Variants of a minibinder against the MPN domain of Rxyl_1530

The starting design is a 69-residue minibinder that rests its second and fourth helices on a mostly helical surface of its target, the MPN domain of the UPF0758 protein Rxyl_1530 from Rubrobacter xylanophilus. All structures and binding effects are computed, not measured.

Target sequence: VISSPADVDGLLRGRIANLDREHFVVVLLNTKNEVIEAPTISVGTLSSSLVHPREVFKPAIRASAASVVLAHNHPSGRVEPSREDREVTGRVAEAGGIIGIEVLDHVIVGEGYFSMKEHGML

Starting design: MIVFAEYLKKLGSPAAEFIYNRLKKNHPELFEYIENKKDVDFEKFPSDAALLDVVIKLGIKERRERAAQ

Co-folded model of the target and the binder:
Amino acid sequence: VISSPADVDGLLRGRIANLDREHFVVVLLNTKNEVIEAPTISVGTLSSSLVHPREVFKPAIRASAASVVLAHNHPSGRVEPSREDREVTGRVAEAGGIIGIEVLDHVIVGEGYFSMKEHGML
Amino acid sequence: MIVFAEYLKKLGSPAAEFIYNRLKKNHPELFEYIENKKDVDFEKFPSDAALLDVVIKLGIKERRERAAQ
Repeated sequence: VISSPADVDGLLRGRIANLDREHFVVVLLNTKNEVIEAPTISVGTLSSSLVHPREVFKPAIRASAASVVLAHNHPSGRVEPSREDREVTGRVAEAGGIIGIEVLDHVIVGEGYFSMKEHGML
Repeated sequence: MIVFAEYLKKLGSPAAEFIYNRLKKNHPELFEYIENKKDVDFEKFPSDAALLDVVIKLGIKERRERAAQ
């Protein structure tokens, strides 16, 4: 069950926190906020042109997700979001609002974690 | 060119079923906006990714047009 950004961090840090490239992951949640799955959507420098909303929402629809949480790492281990991170979040969240699958948060995992929802960026 | 609703039923994919059942129910104004796009050949979008891309783009366009009124 995902009830906080710490839960997302705990789910993903062993998988992506120390990787030498940016891994963008989408955590698919059911109506009870239980994790259905958490596929990696892209690997490489995160940008709004590389993370396309259709690639987030296609697996979400196929898994019957009610909502999603976005997550990624920075190779440096720093967790502060870049401008590009915030732009990607906005694009994916806008698309989610259009199709009816809410983006609950975007969590950056590394030396600790950063929740965009907790910082008012969502 | 076929009507968007008939295209969705013909495609029958997970995204097509989602759009027909959930989007039509929850966002009927957007669904109608898409159906009124007579210059869009929906049969050119045979995959779920392409369908989602076009629906998202049209949804953004519809919101922008509403905001400009």

From binder helix 2, F18 lies against target I61 and I101. Along helix 4, D48 and D53 form salt bridges with target R62 and R54, respectively, and L52 rests on target R54, K58 and I61. Further along, binder I56 meets target P53 and A95, binder I60 meets target E94 and I98, and binder R63 leans on target I98 while hydrogen bonding to the backbone of G97. Each trial mutates the incumbent, the best binder design so far, and is compared with it.

1. Due to I56→W, the interaction is predicted to be severely undermined. The isoleucine in helix 4 fits against target P53 and A95, whereas the tryptophan variant cannot be placed reliably on the target. The indole is probably too large for this site, and the starting design remains the incumbent.

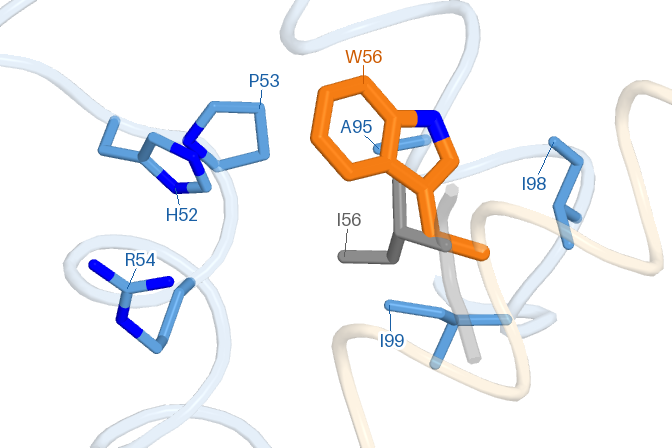
I56→W, with the old side chain in gray, the new one in orange and target residues, including P53, A95 and I99, in blue. In every panel, a dashed line is a polar contact in that particular model; only those that persist from model to model count as bonds in the text.

2. F18→A with D53→T appears detrimental to predicted binding. Alanine only grazes target I61, where the ring covered both I61 and I101. Threonine hydrogen bonds to target R54 but cannot keep the salt bridge. Binder L52 also loses target I61, and new contacts from binder I19 and R22 evidently do not compensate. Either mutation could be responsible, and neither is kept.

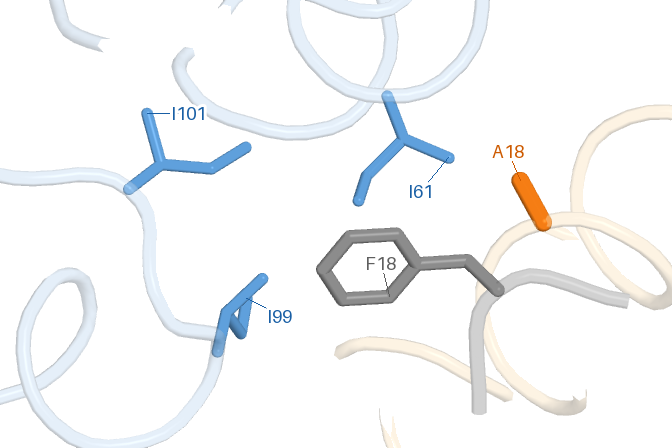
F18→A beside target I61, I99 and I101.

3. In the R22→S variant, modelled recognition of the target is much better. The arginine in helix 2 hardly reaches target G100, while serine hydrogen bonds to the backbone of target I99. Binder I19, H27 and L52 gain packing against target I99, I98 and F57, respectively, although binder D48 loses its salt bridge. A short polar side chain may let the helix settle closer. This variant becomes the incumbent.

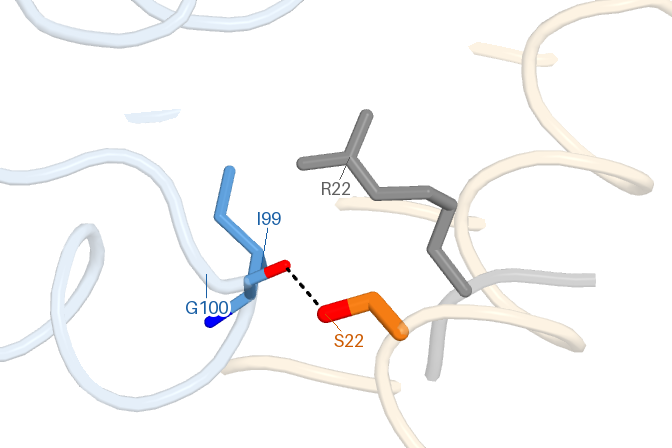
R22→S beside target I99 and G100.

4. What is modelled here is A15→R, and it appears to impair binding. Alanine in helix 2 brushes target I61, whereas arginine lies along target K58. The added contact plausibly comes at the cost of bringing like charges together. The mutation is not kept.

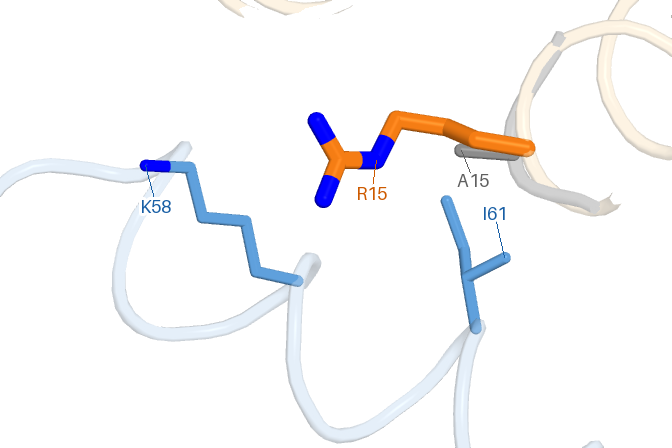
A15→R near target K58 and I61.

5. Due to P14→I and A15→I, the predicted interaction is reinforced. Position 14 only skims target I61 before and after, but I15 nestles against target K58, I61 and R62. The salt bridge from binder D48 to target R62 returns, while binder L52 loses target F57 and I61. Isoleucine likely suits the aliphatic stems of the basic residues, though the contribution of I15 is not isolated. Both mutations join S22 in the incumbent.

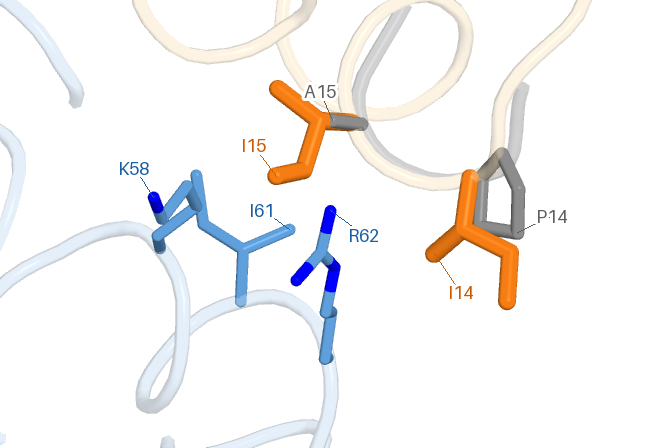
P14→I and A15→I with target K58, I61 and R62.

6. K57→E appears inconsequential for computed binding. Neither lysine nor glutamate at this helix 4 position makes a lasting contact with the target, which probably explains why charge reversal is tolerated. The incumbent keeps K57.

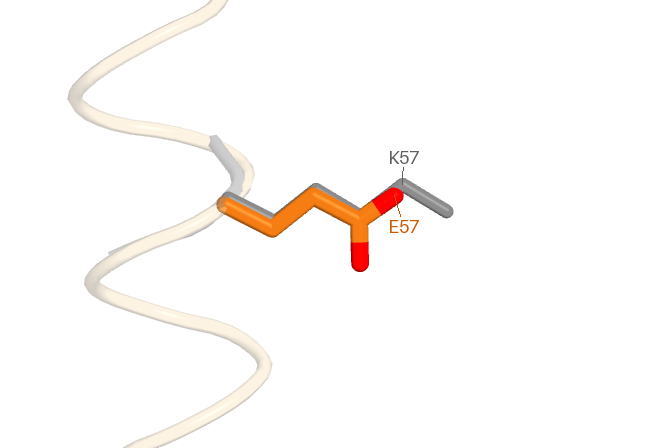
K57→E, with no target residue near enough to be drawn.

7. In the variant carrying L52→Q and I56→K, predicted recognition is far poorer. In the incumbent, L52 lies against target R54 and K58, and I56 against target A95 and I99. The variant has no dependable placement, so its contacts cannot be read. Burying an amide and a charge in place of hydrocarbon is presumably costly, and both mutations are discarded.

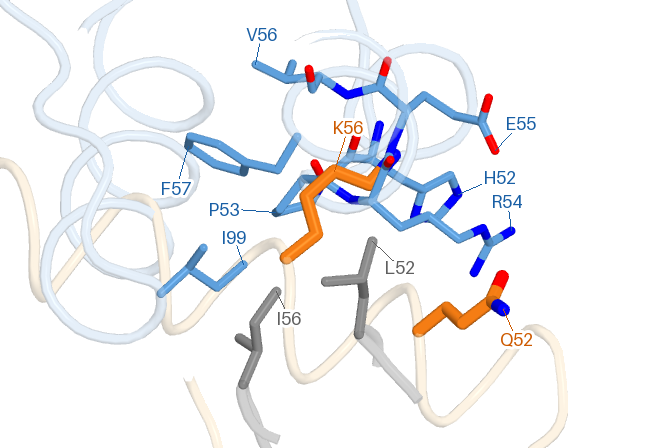
L52→Q and I56→K, overlaid on the incumbent's pose, near target P53, R54, F57 and I99.

8. Modelling I14→T with I15→V appears to leave binding essentially unaffected. Position 14 stays in marginal contact with target I61. Valine keeps the packing on target I61 but gives up K58 and R62, suggesting that the nonpolar contact with I61 is the more useful role of position 15. The incumbent retains both isoleucines.

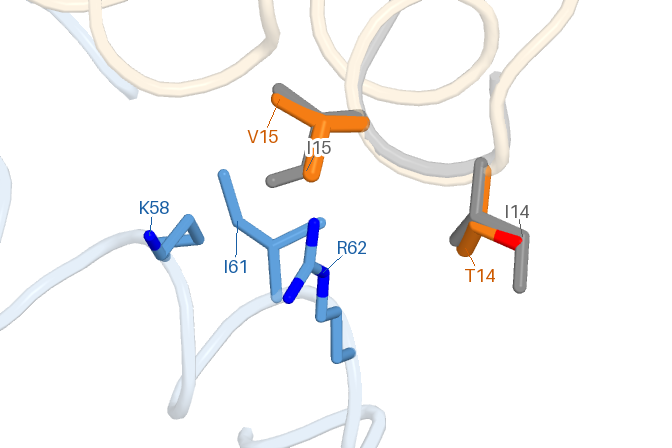
I14→T and I15→V with target K58, I61 and R62.

9. Due to I14→M and F18→M, the computed interaction is greatly weakened. M14 reaches target R62, but M18 holds only target I61, where phenylalanine also spanned I99 and I101. A flat ring probably covers this hydrophobic patch better than a flexible chain. That reading agrees with trial 2, although neither trial changes F18 alone. The incumbent stands.

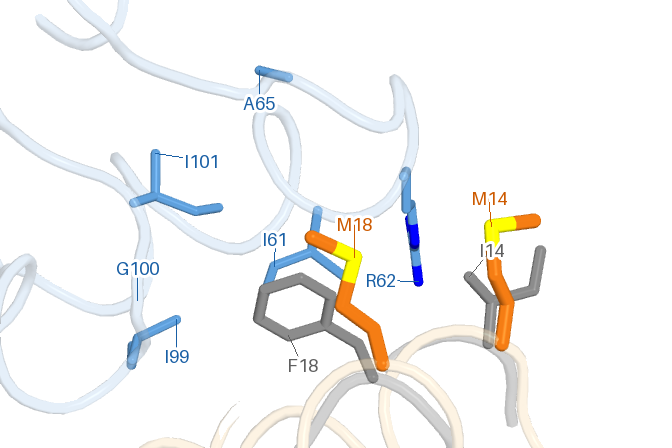
I14→M and F18→M near target I61, R62, I99 and I101.

10. A49→G with L52→Y appears highly detrimental to modelled binding. Position 49 has little contact in either form. Tyrosine adds target F57 and I61 to the leucine's partners, yet binder I15 loses target K58 and binder D48 loses its salt bridge. The ring may displace its neighbors, and glycine may loosen helix 4. Neither is carried forward.

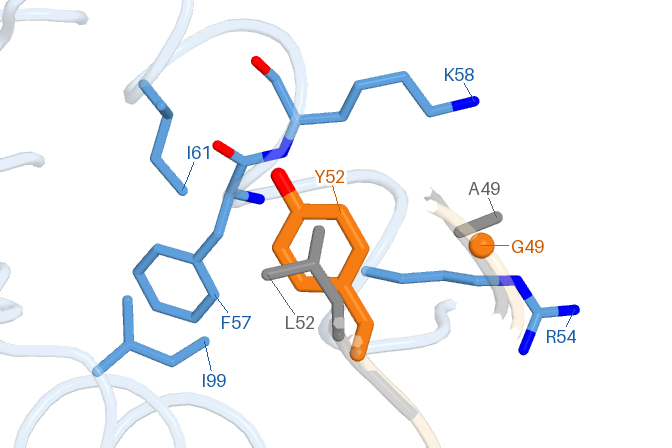
A49→G and L52→Y with target R54, F57, K58 and I61.

11. With I15→E and D48→Y, recognition of the target is expected to be much poorer. E15 takes over the salt bridge to target R62 from D48, while Y48 lies against target K58 and I61 and hydrogen bonds to the K58 backbone. Binder H27 gains a backbone hydrogen bond to target I98, but binder F18 and I19 both lose target I99. The new contacts seem a poor exchange for that hydrophobic packing, and the pair is dropped.

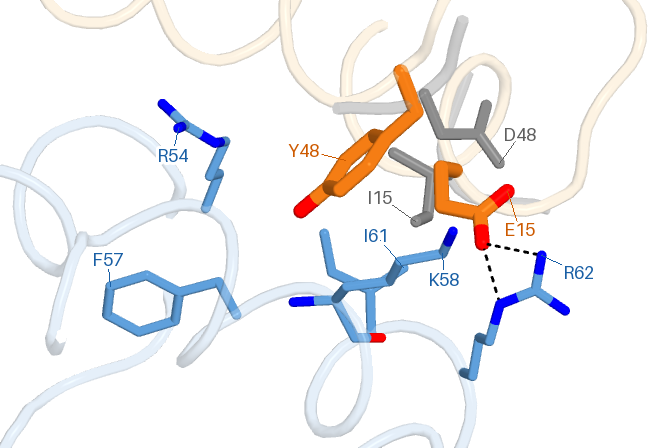
I15→E and D48→Y near target K58, I61 and R62.

12. The mutation modelled in this case is L52→G, and it appears to impair binding severely. Without the leucine that lay along target R54 and K58, the binder has no reliable position on the target. Glycine removes the side chain and also favors helices poorly, so both packing and backbone stability may suffer. L52 stays.

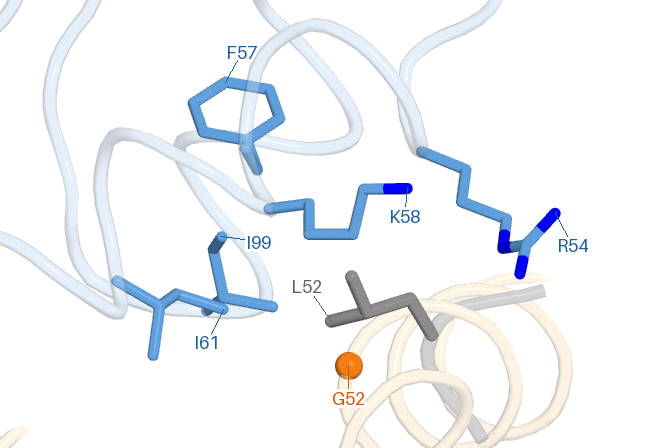
L52→G with target R54, F57, K58 and I61.

13. Due to I15→H and L52→P, the predicted interaction is heavily undermined. Both new residues pack only against target I61, giving up the packing on R54, K58 and R62, and the salt bridge from binder D48 disappears. Proline may distort helix 4, but its effect cannot be separated from that of histidine. The incumbent is unchanged.

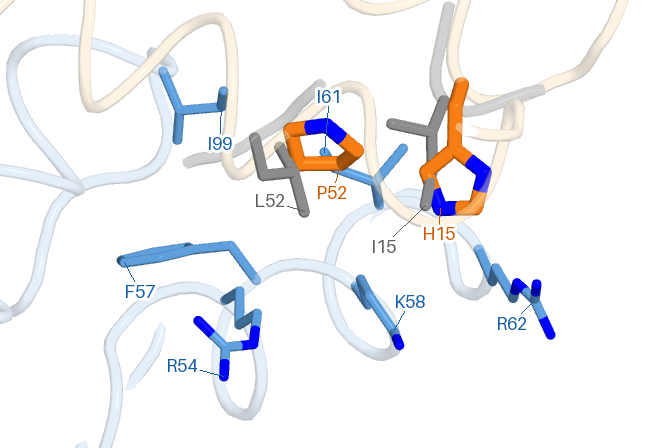
I15→H and L52→P near target R54, K58, I61 and R62.

14. S22→L appears strongly detrimental to predicted binding. Leucine touches target I99 but cannot make the serine's hydrogen bond. Binder F18, I19 and H27 lose their contacts with target I101, I99 and G97, respectively. Gains elsewhere, including a salt bridge from binder R64 to target E94, do not offset this. As in trial 3, the site seems to prefer a small hydrogen-bond donor, and S22 is retained.

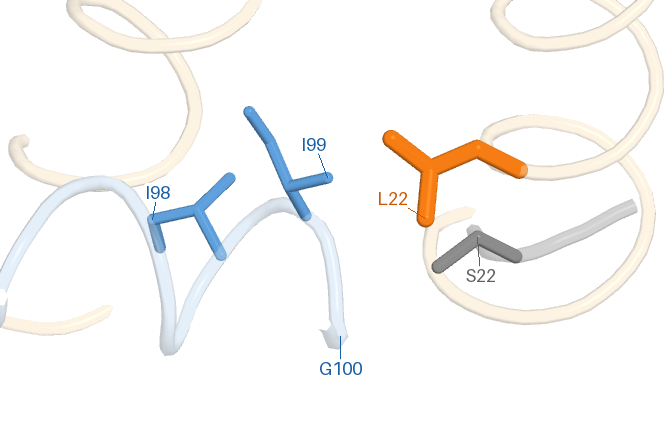
S22→L beside target I98, I99 and G100.

15. In the L23→V variant, computed recognition is far poorer. Leucine in helix 2 only grazes target I98, and valine makes no steady contact, so direct contacts hardly explain the size of the effect. Binder I19 and I56 both lose target I99, suggesting that L23 helps position the two helices. The mutation is rejected.

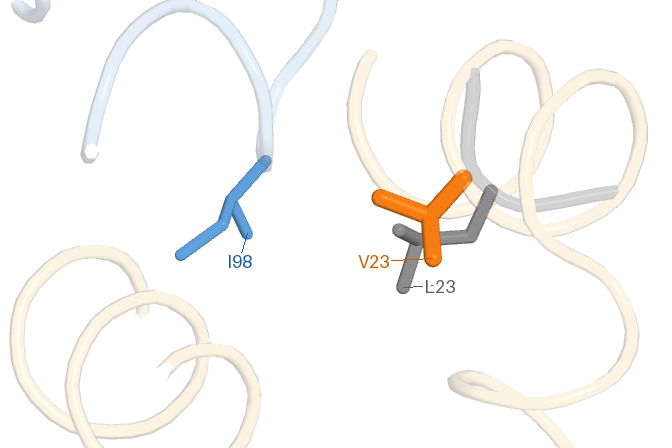
L23→V near target I98.

16. When G59→L is modelled, it appears to impair binding greatly. Glycine in helix 4 scarcely meets target I98. Leucine packs against that residue, but binder I56 loses target I99. The added bulk may prop the helix away from the surface, and G59 is kept.

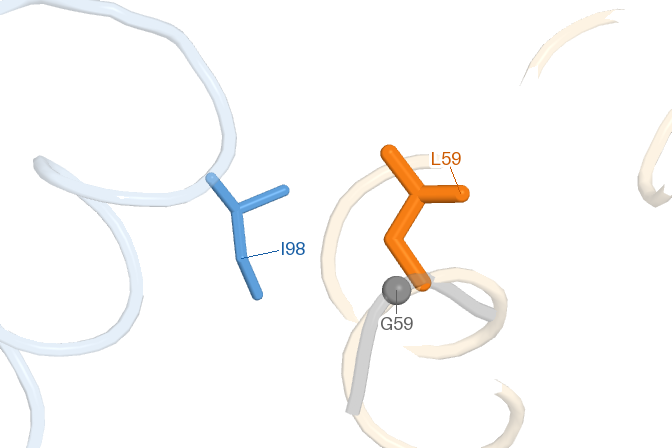
G59→L beside target I98.

17. Due to S22→R, the modelled interaction is undermined. The restored arginine hydrogen bonds to the backbone of target G100 instead of I99, while binder I19 loses target I99 and binder H27 loses its bond to target G97. A hydrogen bond made by a long side chain apparently does not allow the same close fit. The incumbent keeps serine.

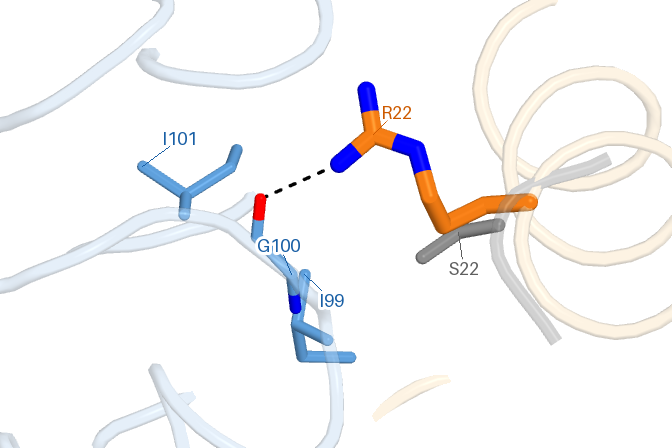
S22→R with target I99, G100 and I101.

The best design overall is that of trial 5, which carries P14→I, A15→I and R22→S. It is predicted to bind far better than the starting design, and its interface is modelled with confidence.

Final design: MIVFAEYLKKLGSIIAEFIYNSLKKNHPELFEYIENKKDVDFEKFPSDAALLDVVIKLGIKERRERAAQ

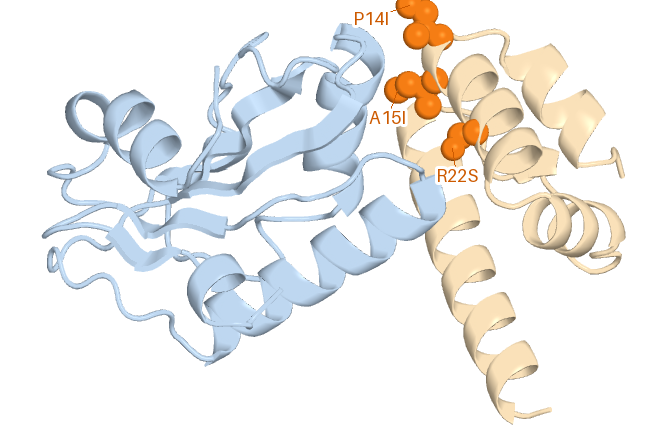
The final complex, with the target in pale blue, the binder in pale orange and the side chains that differ from the start as orange spheres.

The predictions favor a binder that covers the target's hydrophobic I61, I99 and I101 with closely fitted side chains. On binder helix 2, this means a branched nonpolar residue such as isoleucine or valine at 15, probably the phenylalanine ring at 18, and I19 against target I99, with leucine at 23 as likely support. The clearest preference is for serine at 22, bonded to the backbone of target I99, while nearby binder H27 bonds to that of G97.

On binder helix 4, the favored design has medium-sized aliphatic residues at 52, 56 and 60, glycine at 59, and acidic residues at 48 and 53 facing target R62 and R54, although neither acid is tested alone. Binder positions 14 and 57 appear more permissive. The predictions disfavor a positive charge at 15, long or bulky side chains at 22, and added bulk at 56 or 59. Glycine at 52 also fares badly, as do paired mutations that bring polar residues to 52 and 56 or proline to 52. New contacts are not expected to help when they cost the packing around target I99.